# Designing a minibinder against ribosomal protein bL9

The target is bL9, a protein of the large ribosomal subunit, from Desulfosudis oleivorans. The sequence used here may cover just one domain.

Target sequence: MQVILMETVEALGLAGTEVKVAPGYARNFLFPRQKAMAATPANRRRMEQMRAKIELQIAKERGAAQEAAKKLEGVVCRISAKVSNEGRLYGSVTVGDIVEALAARDITVSKKMVLLRENIKEVGTYPVGIYLYKDVVPEISVEIVADEKAE

The site spans helices, a strand and several loops, and mixes hydrophobic side chains with both kinds of charge. The binder is a helical miniprotein of 93 residues.

Starting binder: SEEFEKKVKEEATEFFLELAAELLGELPEDEEFIEQVANYLIHEFSKKLKKTIEELKDKGLEWEDEKEKFREEFTKEAKKIVKEKLESYEEEQ

Structure prediction before any mutation:
Amino acid sequence: MQVILMETVEALGLAGTEVKVAPGYARNFLFPRQKAMAATPANRRRMEQMRAKIELQIAKERGAAQEAAKKLEGVVCRISAKVSNEGRLYGSVTVGDIVEALAARDITVSKKMVLLRENIKEVGTYPVGIYLYKDVVPEISVEIVADEKAE
Amino acid sequence: SEEFEKKVKEEATEFFLELAAELLGELPEDEEFIEQVANYLIHEFSKKLKKTIEELKDKGLEWEDEKEKFREEFTKEAKKIVKEKLESYEEEQ
């Protein structure tokens, strides 16, 4: 189906453009999140009237994301965990734990921004991307260290 | 050329959107979790697409000859990603 993007979507195109998408992707992802609207004649006219405002909003969002990325550059999140003698955690480190660790450093991100493929179950240093905006994905280091006091 | 890259991006994107609609539609009705998975898949797709375009240019390969390999490789990876994210999600419930 044809949709009009209300924001730039990396794989689809720029805000204000029409793209062809699978109906399921539009219904399950784009429309509920107000990322696109159906490409009707009325919506095309609405988009034309809003184009300058949308372009300004995109520039503002990208600028804010770039500023937030500066705070994340080179960040190391240390998380202490109880481990076995072989360095395996008794539990795991989740997206939520990373969000909490960043919040303790006065860095606010939501869980959806944290690019963690699976929960961390061993000590070590793990590069984790933070998806702030299209092409604005700073990388932090998550260090999982043994909590020696917990023995 | 720009025409070559444009054609590759358009065809790959159409494939991705159909695959993503299928995979995201199978997820629990948790909007934040659905967005987590979507953001991860979009990022991984963009990386694989960029790498594929570079390989096609460097090796002089035709997209028509390589597109089914691209689709198969990404489908396998996307399903693995969704499975792993679902497992982590269920552990947190």

All structures and binding effects described here are computed, and none has been measured. A script chooses the mutations, and each candidate is made from and compared with the parent, the best design up to that point.

## E91L

What happens when leucine replaces glutamate 91 in the binder's third helix?

Prediction: E91L is predicted to weaken binding. It trades a negative charge for a hydrophobic side chain, but neither the starting binder nor this candidate has a reliable placement on the target, so no particular contact can be blamed.

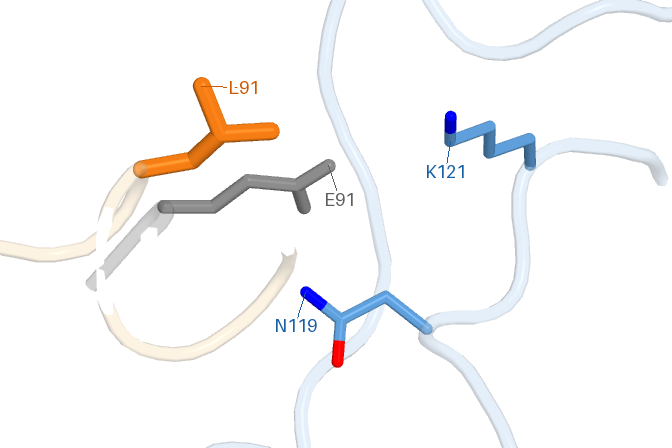
E91L with target N119 and K121, showing the old side chain in gray, the new one in orange and target residues in blue. Dashes in these pictures mark polar contacts in a single prediction; only those that persist from model to model count as bonds in the text.

## F45A

How does the binder fare with alanine in place of phenylalanine 45, in helix 2?

Prediction: F45A scores about level with the parent and is not kept. Removing the aromatic ring leaves the binding mode as uncertain as before.

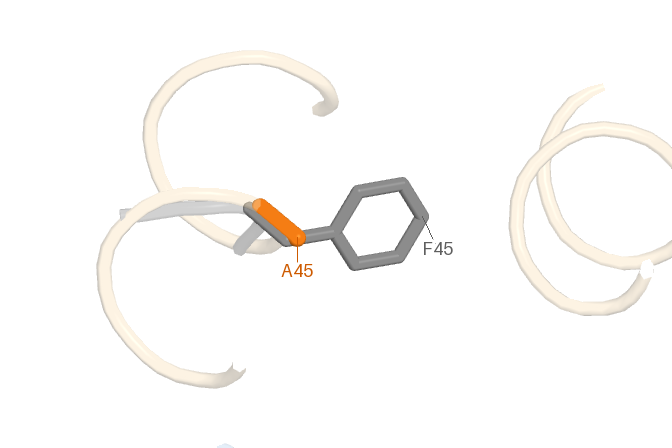
F45A, with the old binder laid onto the new pose and no target residue near enough to draw.

## I81Q

What does a polar glutamine do in place of isoleucine 81, in helix 3?

Prediction: Computed binding goes down with I81Q. An amide replaces a branched hydrocarbon, but without a dependable complex for either version, the cause remains open.

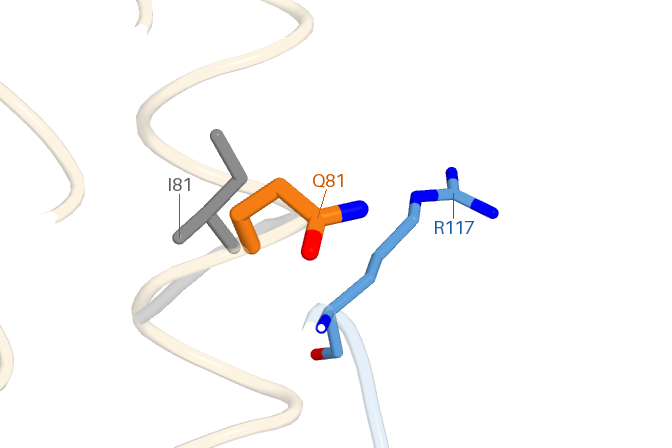
I81Q with target R117.

## E32Q

Does it matter whether position 32, in helix 2, carries an acid or an amide?

Prediction: E32Q is a poorer predicted binder. Glutamine keeps roughly the shape of glutamate without its charge, which may be relevant, though neither design docks clearly enough to tell.

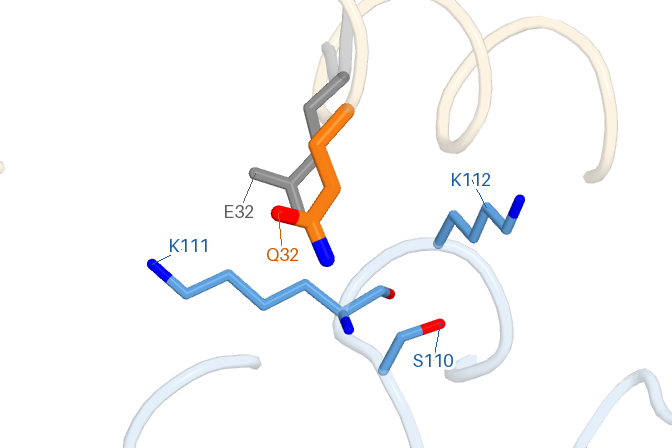
E32Q with target S110, K111 and K112.

## Q36D and S88H

What follows from aspartate at 36 in helix 2, together with histidine at 88 in helix 3?

Prediction: The Q36D and S88H candidate scores below the parent. Its position on the target is unresolved, and the added acid cannot be judged apart from the added ring.

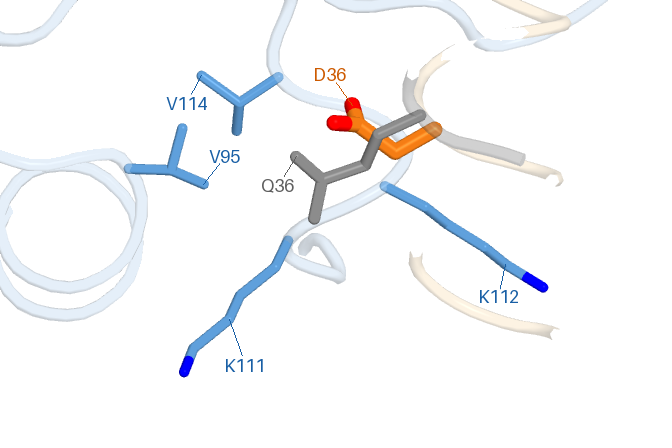
Q36D with target V95, K111, K112 and V114.

## E32K and N39D

How does helix 2 respond to a reversed charge at 32 and a new acid at 39?

Prediction: Together, E32K and N39D are predicted to weaken binding. As with E32Q, the binder loses E32, but the second mutation and the lack of a trustworthy structure prevent assigning a cause.

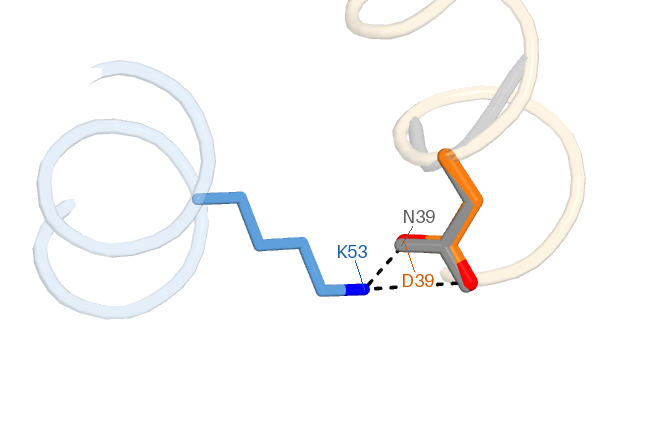
N39D with target K53, the old binder laid onto the new pose.

## S46M

What if serine 46, in helix 2, becomes methionine?

Prediction: With S46M, computed binding goes down. A long, nonpolar side chain replaces a small polar one, and there is still no settled interface to explain the difference.

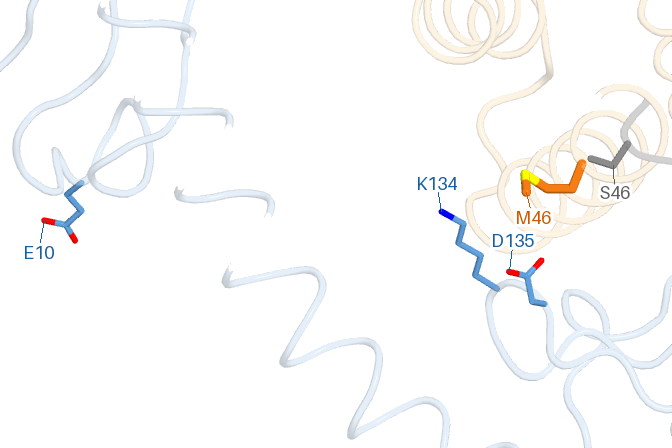
S46M with target E10, K134 and D135.

## E31W

What is the effect of tryptophan in place of glutamate 31, in helix 2?

Prediction: E31W leaves predicted binding about the same and is set aside. Tryptophan offers a broad surface for packing, yet the binder still finds no definite orientation.

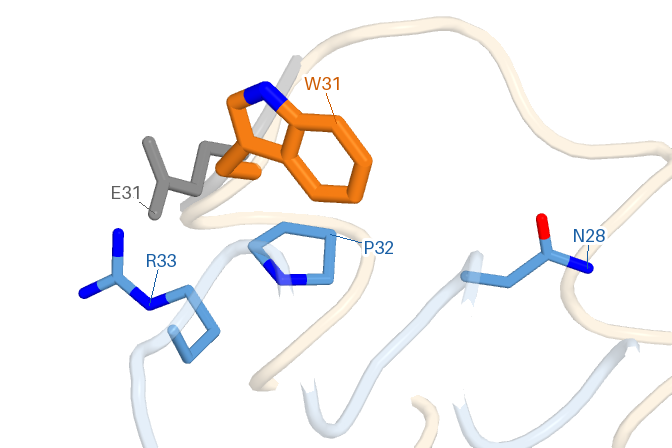
E31W with target N28, P32 and R33.

## E35N

How does asparagine compare with glutamate at 35, in helix 2?

Prediction: E35N scores below the parent. The side chain becomes shorter and neutral, and the modelled complexes are too uncertain to show which change matters.

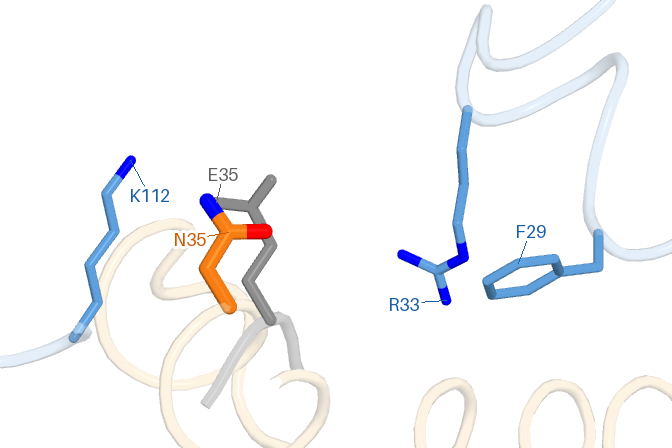
E35N with target F29, R33 and K112.

## L17F and F45W

What do larger, aromatic side chains do at 17 in helix 1 and 45 in helix 2?

Prediction: L17F with F45W makes little difference to computed binding. The extra bulk brings no convincing placement, and the starting binder remains the parent.

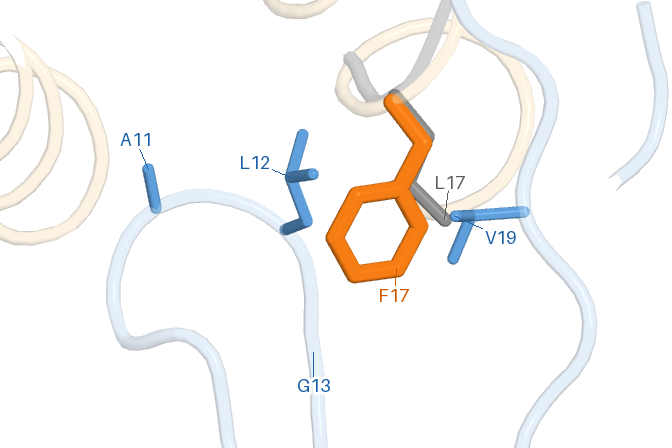
L17F with target A11, L12, G13 and V19, the old binder laid onto the new pose.

## A20S and Y40L

What comes of serine at 20 in helix 1, paired with leucine at 40 in helix 2?

Prediction: A20S with Y40L is predicted to strengthen binding, and this candidate becomes the parent. The binder now has a credible position on the target. Its L40 rests against the target loop residues L115, L116 and R117, while S20 makes no consistent contact.

Leucine plausibly suits this patch of two leucines and an arginine's hydrocarbon stem better than the larger, hydroxyl-bearing tyrosine does. The mutations arrive together, however, so neither can take sole credit.

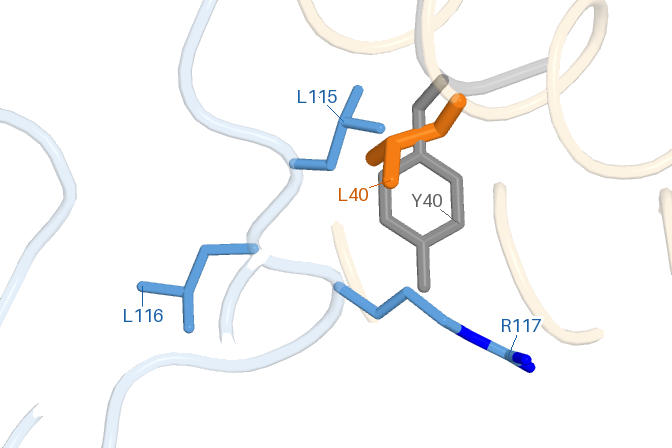
Y40L with target L115, L116 and R117.

## E77W

What happens when glutamate 77, in helix 3, becomes tryptophan?

Prediction: E77W scores far below the parent. Binder E77 forms a salt bridge with target R117, and with tryptophan there, the whole binder loses its reliable placement. A neutral ring cannot replace that charge pair, which may help secure the loop that binder L40 touches. The added bulk could also contribute.

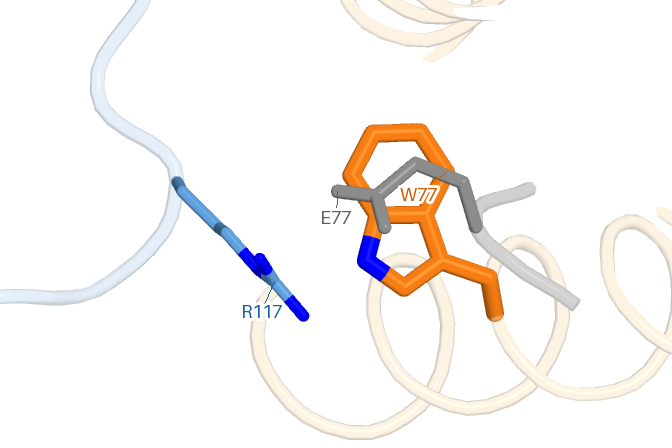
E77W with target R117.

## F16A and Q36L

How does the binder fare with alanine at 16 in helix 1 and leucine at 36 in helix 2?

Prediction: F16A with Q36L gives a poorer predicted binder. Binder F16 only grazes target A11, and alanine keeps no lasting contact. Binder Q36 lies against target K111 and K112, whereas leucine retains only K112. Elsewhere, the salt bridge from binder E91 to target K121 disappears. Polar glutamine may suit the two lysines better, but the mutations' effects cannot be separated.

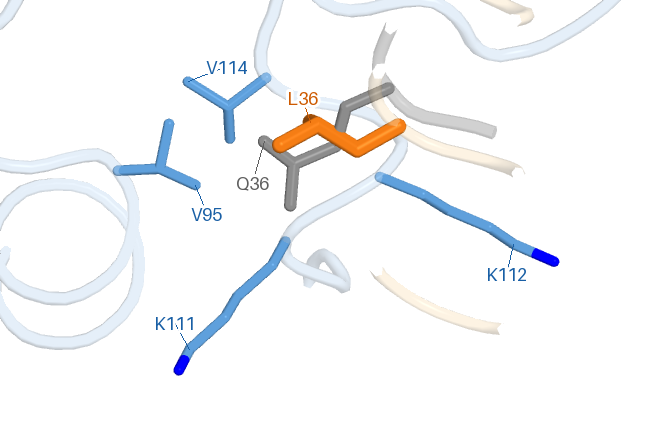
Q36L with target V95, K111, K112 and V114.

## L40I

Does it matter whether position 40, in helix 2, holds leucine or isoleucine?

Prediction: Computed binding is essentially unchanged by L40I, and the parent keeps leucine. Isoleucine still meets target L115 and R117 but no longer L116. This suggests that a medium-sized aliphatic side chain serves here with either branching pattern.

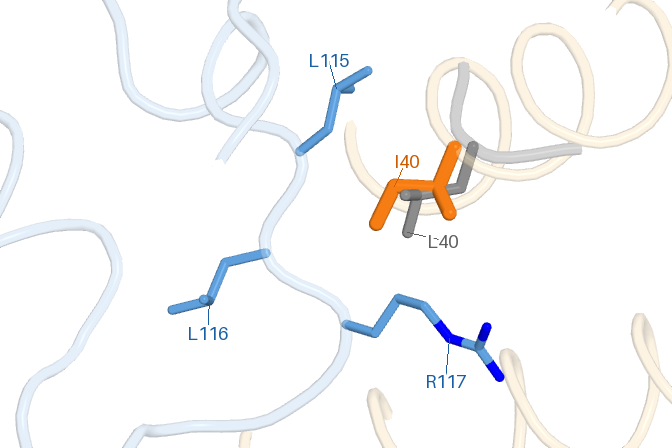
L40I with target L115, L116 and R117.

## E91Y

What does tyrosine do in place of glutamate 91, in helix 3?

Prediction: E91Y is predicted to weaken binding. The parent's E91 makes a salt bridge with target K121, while the candidate cannot be placed with confidence. Leucine and tyrosine both remove the charge and both score lower, consistent with a preference for an acid, although E91L comes from a parent with no defined interface.

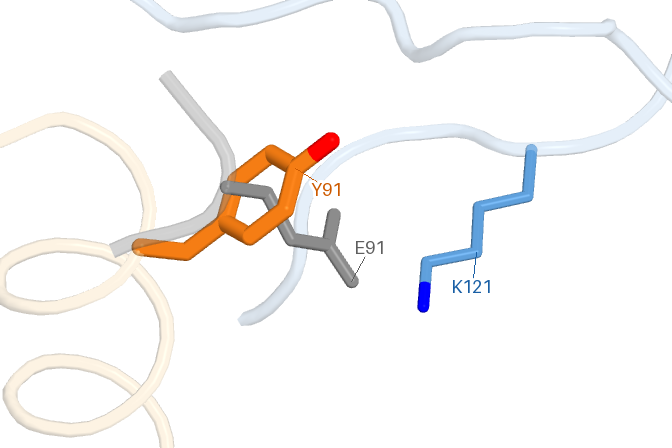
E91Y with target K121.

## L17S

What if leucine 17, in helix 1, becomes serine?

Prediction: L17S scores far above the parent and is carried forward. Leucine lies against target L12. Serine instead sits against target V21 and Y25 and donates or accepts a hydrogen bond at the backbone of A22. Its neighbours gain contacts too: binder E14 packs against target K20 and forms a salt bridge with it, and binder A21 meets target G24.

A likely reading is that the small side chain lets helix 1 settle along this stretch of the target, while its hydroxyl satisfies a backbone group as leucine cannot. Giving up one hydrophobic contact can thus make room for several other interactions.

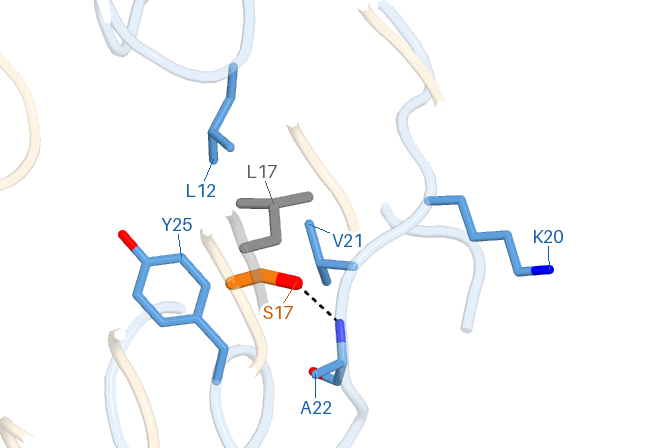
L17S with target L12, K20, V21, A22 and Y25.

## E32Y

How does tyrosine compare with glutamate at 32, in helix 2?

Prediction: Computed binding goes down with E32Y. Glutamate lies against target K111, whereas tyrosine only brushes K112. Binder I42 also shifts from target V9 to L12. An acid probably suits these lysines, an inference that fits the lower scores of E32Q and of the pair containing E32K.

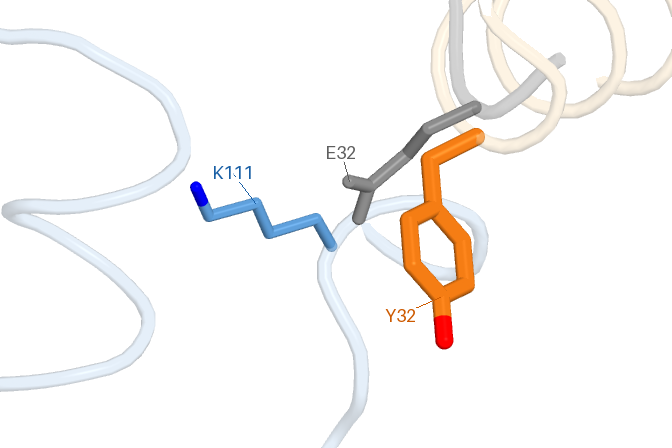
E32Y with target K111.

## E29K

What follows from reversing the charge at 29, in the loop between helices 1 and 2?

Prediction: E29K is a better predicted binder and is kept. Neither glutamate nor lysine holds a stable contact with the target, so direct contacts do not explain the gain. Binder I42 moves from target V9 to L12, but the same shift accompanies the lower score of E32Y.

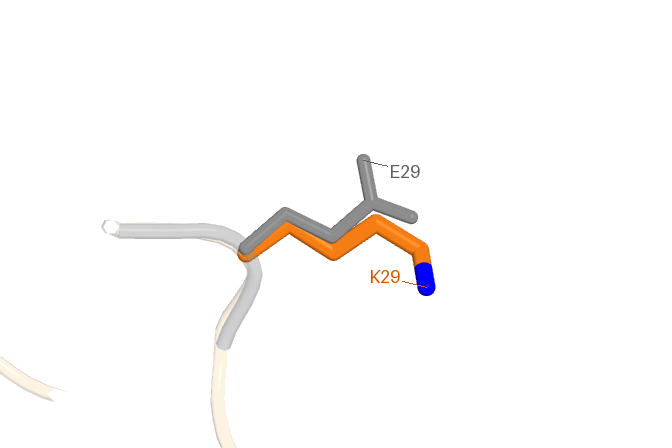
E29K, with no target residue near enough to draw.

## The final design

The best design carries L17S, A20S, E29K and Y40L. It scores far above the starting binder, and its interface is predicted with confidence.

Final binder: SEEFEKKVKEEATEFFSELSAELLGELPKDEEFIEQVANLLIHEFSKKLKKTIEELKDKGLEWEDEKEKFREEFTKEAKKIVKEKLESYEEEQ

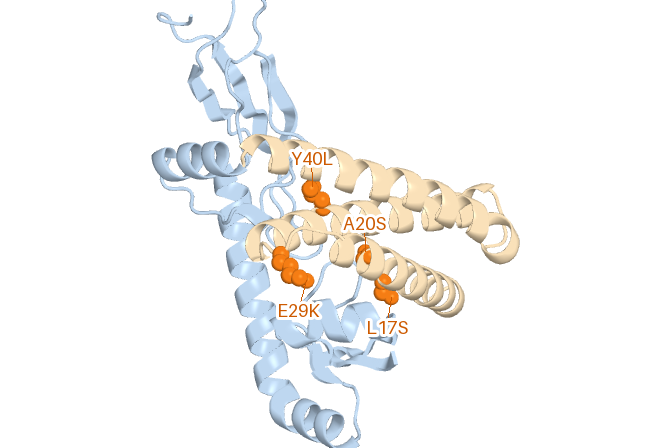
The final complex, with the target in pale blue, the binder in pale orange and side chains that differ from the start as orange spheres.

## What does this target want from a binder?

On helix 1, the predictions favor small side chains facing target V21 to Y25. Serine at 17, bonded to the target backbone, has the strongest support. In the final model, binder S20 and A21 also lie against target Y25, and E14 pairs with target K20.

On helix 2, they favor leucine or isoleucine at 40, against target L115 and R117, and glutamate at 32, which ends up in a salt bridge with target K111. Glutamine at 36 has more tentative support. Other roles rest mainly on the final model: binder L24, I34 and A38 gather around target F29, binder E35 pairs with target R33, K35 and K112, and binder N39 and H43 hydrogen-bond to the target's K112 backbone and E10, respectively.

On helix 3, they favor acids at 77 and 91, opposite target R117 and K121. Binder I81 and E84 add packing and another salt bridge at R117. Lysine at loop position 29 is also favored, for no evident structural reason.

The predictions argue chiefly against replacing the acids at 32, 77 and 91 with aromatic or other uncharged side chains. They favor a binder that keeps those charges, offers an aliphatic residue at 40 and stays small and polar at 17.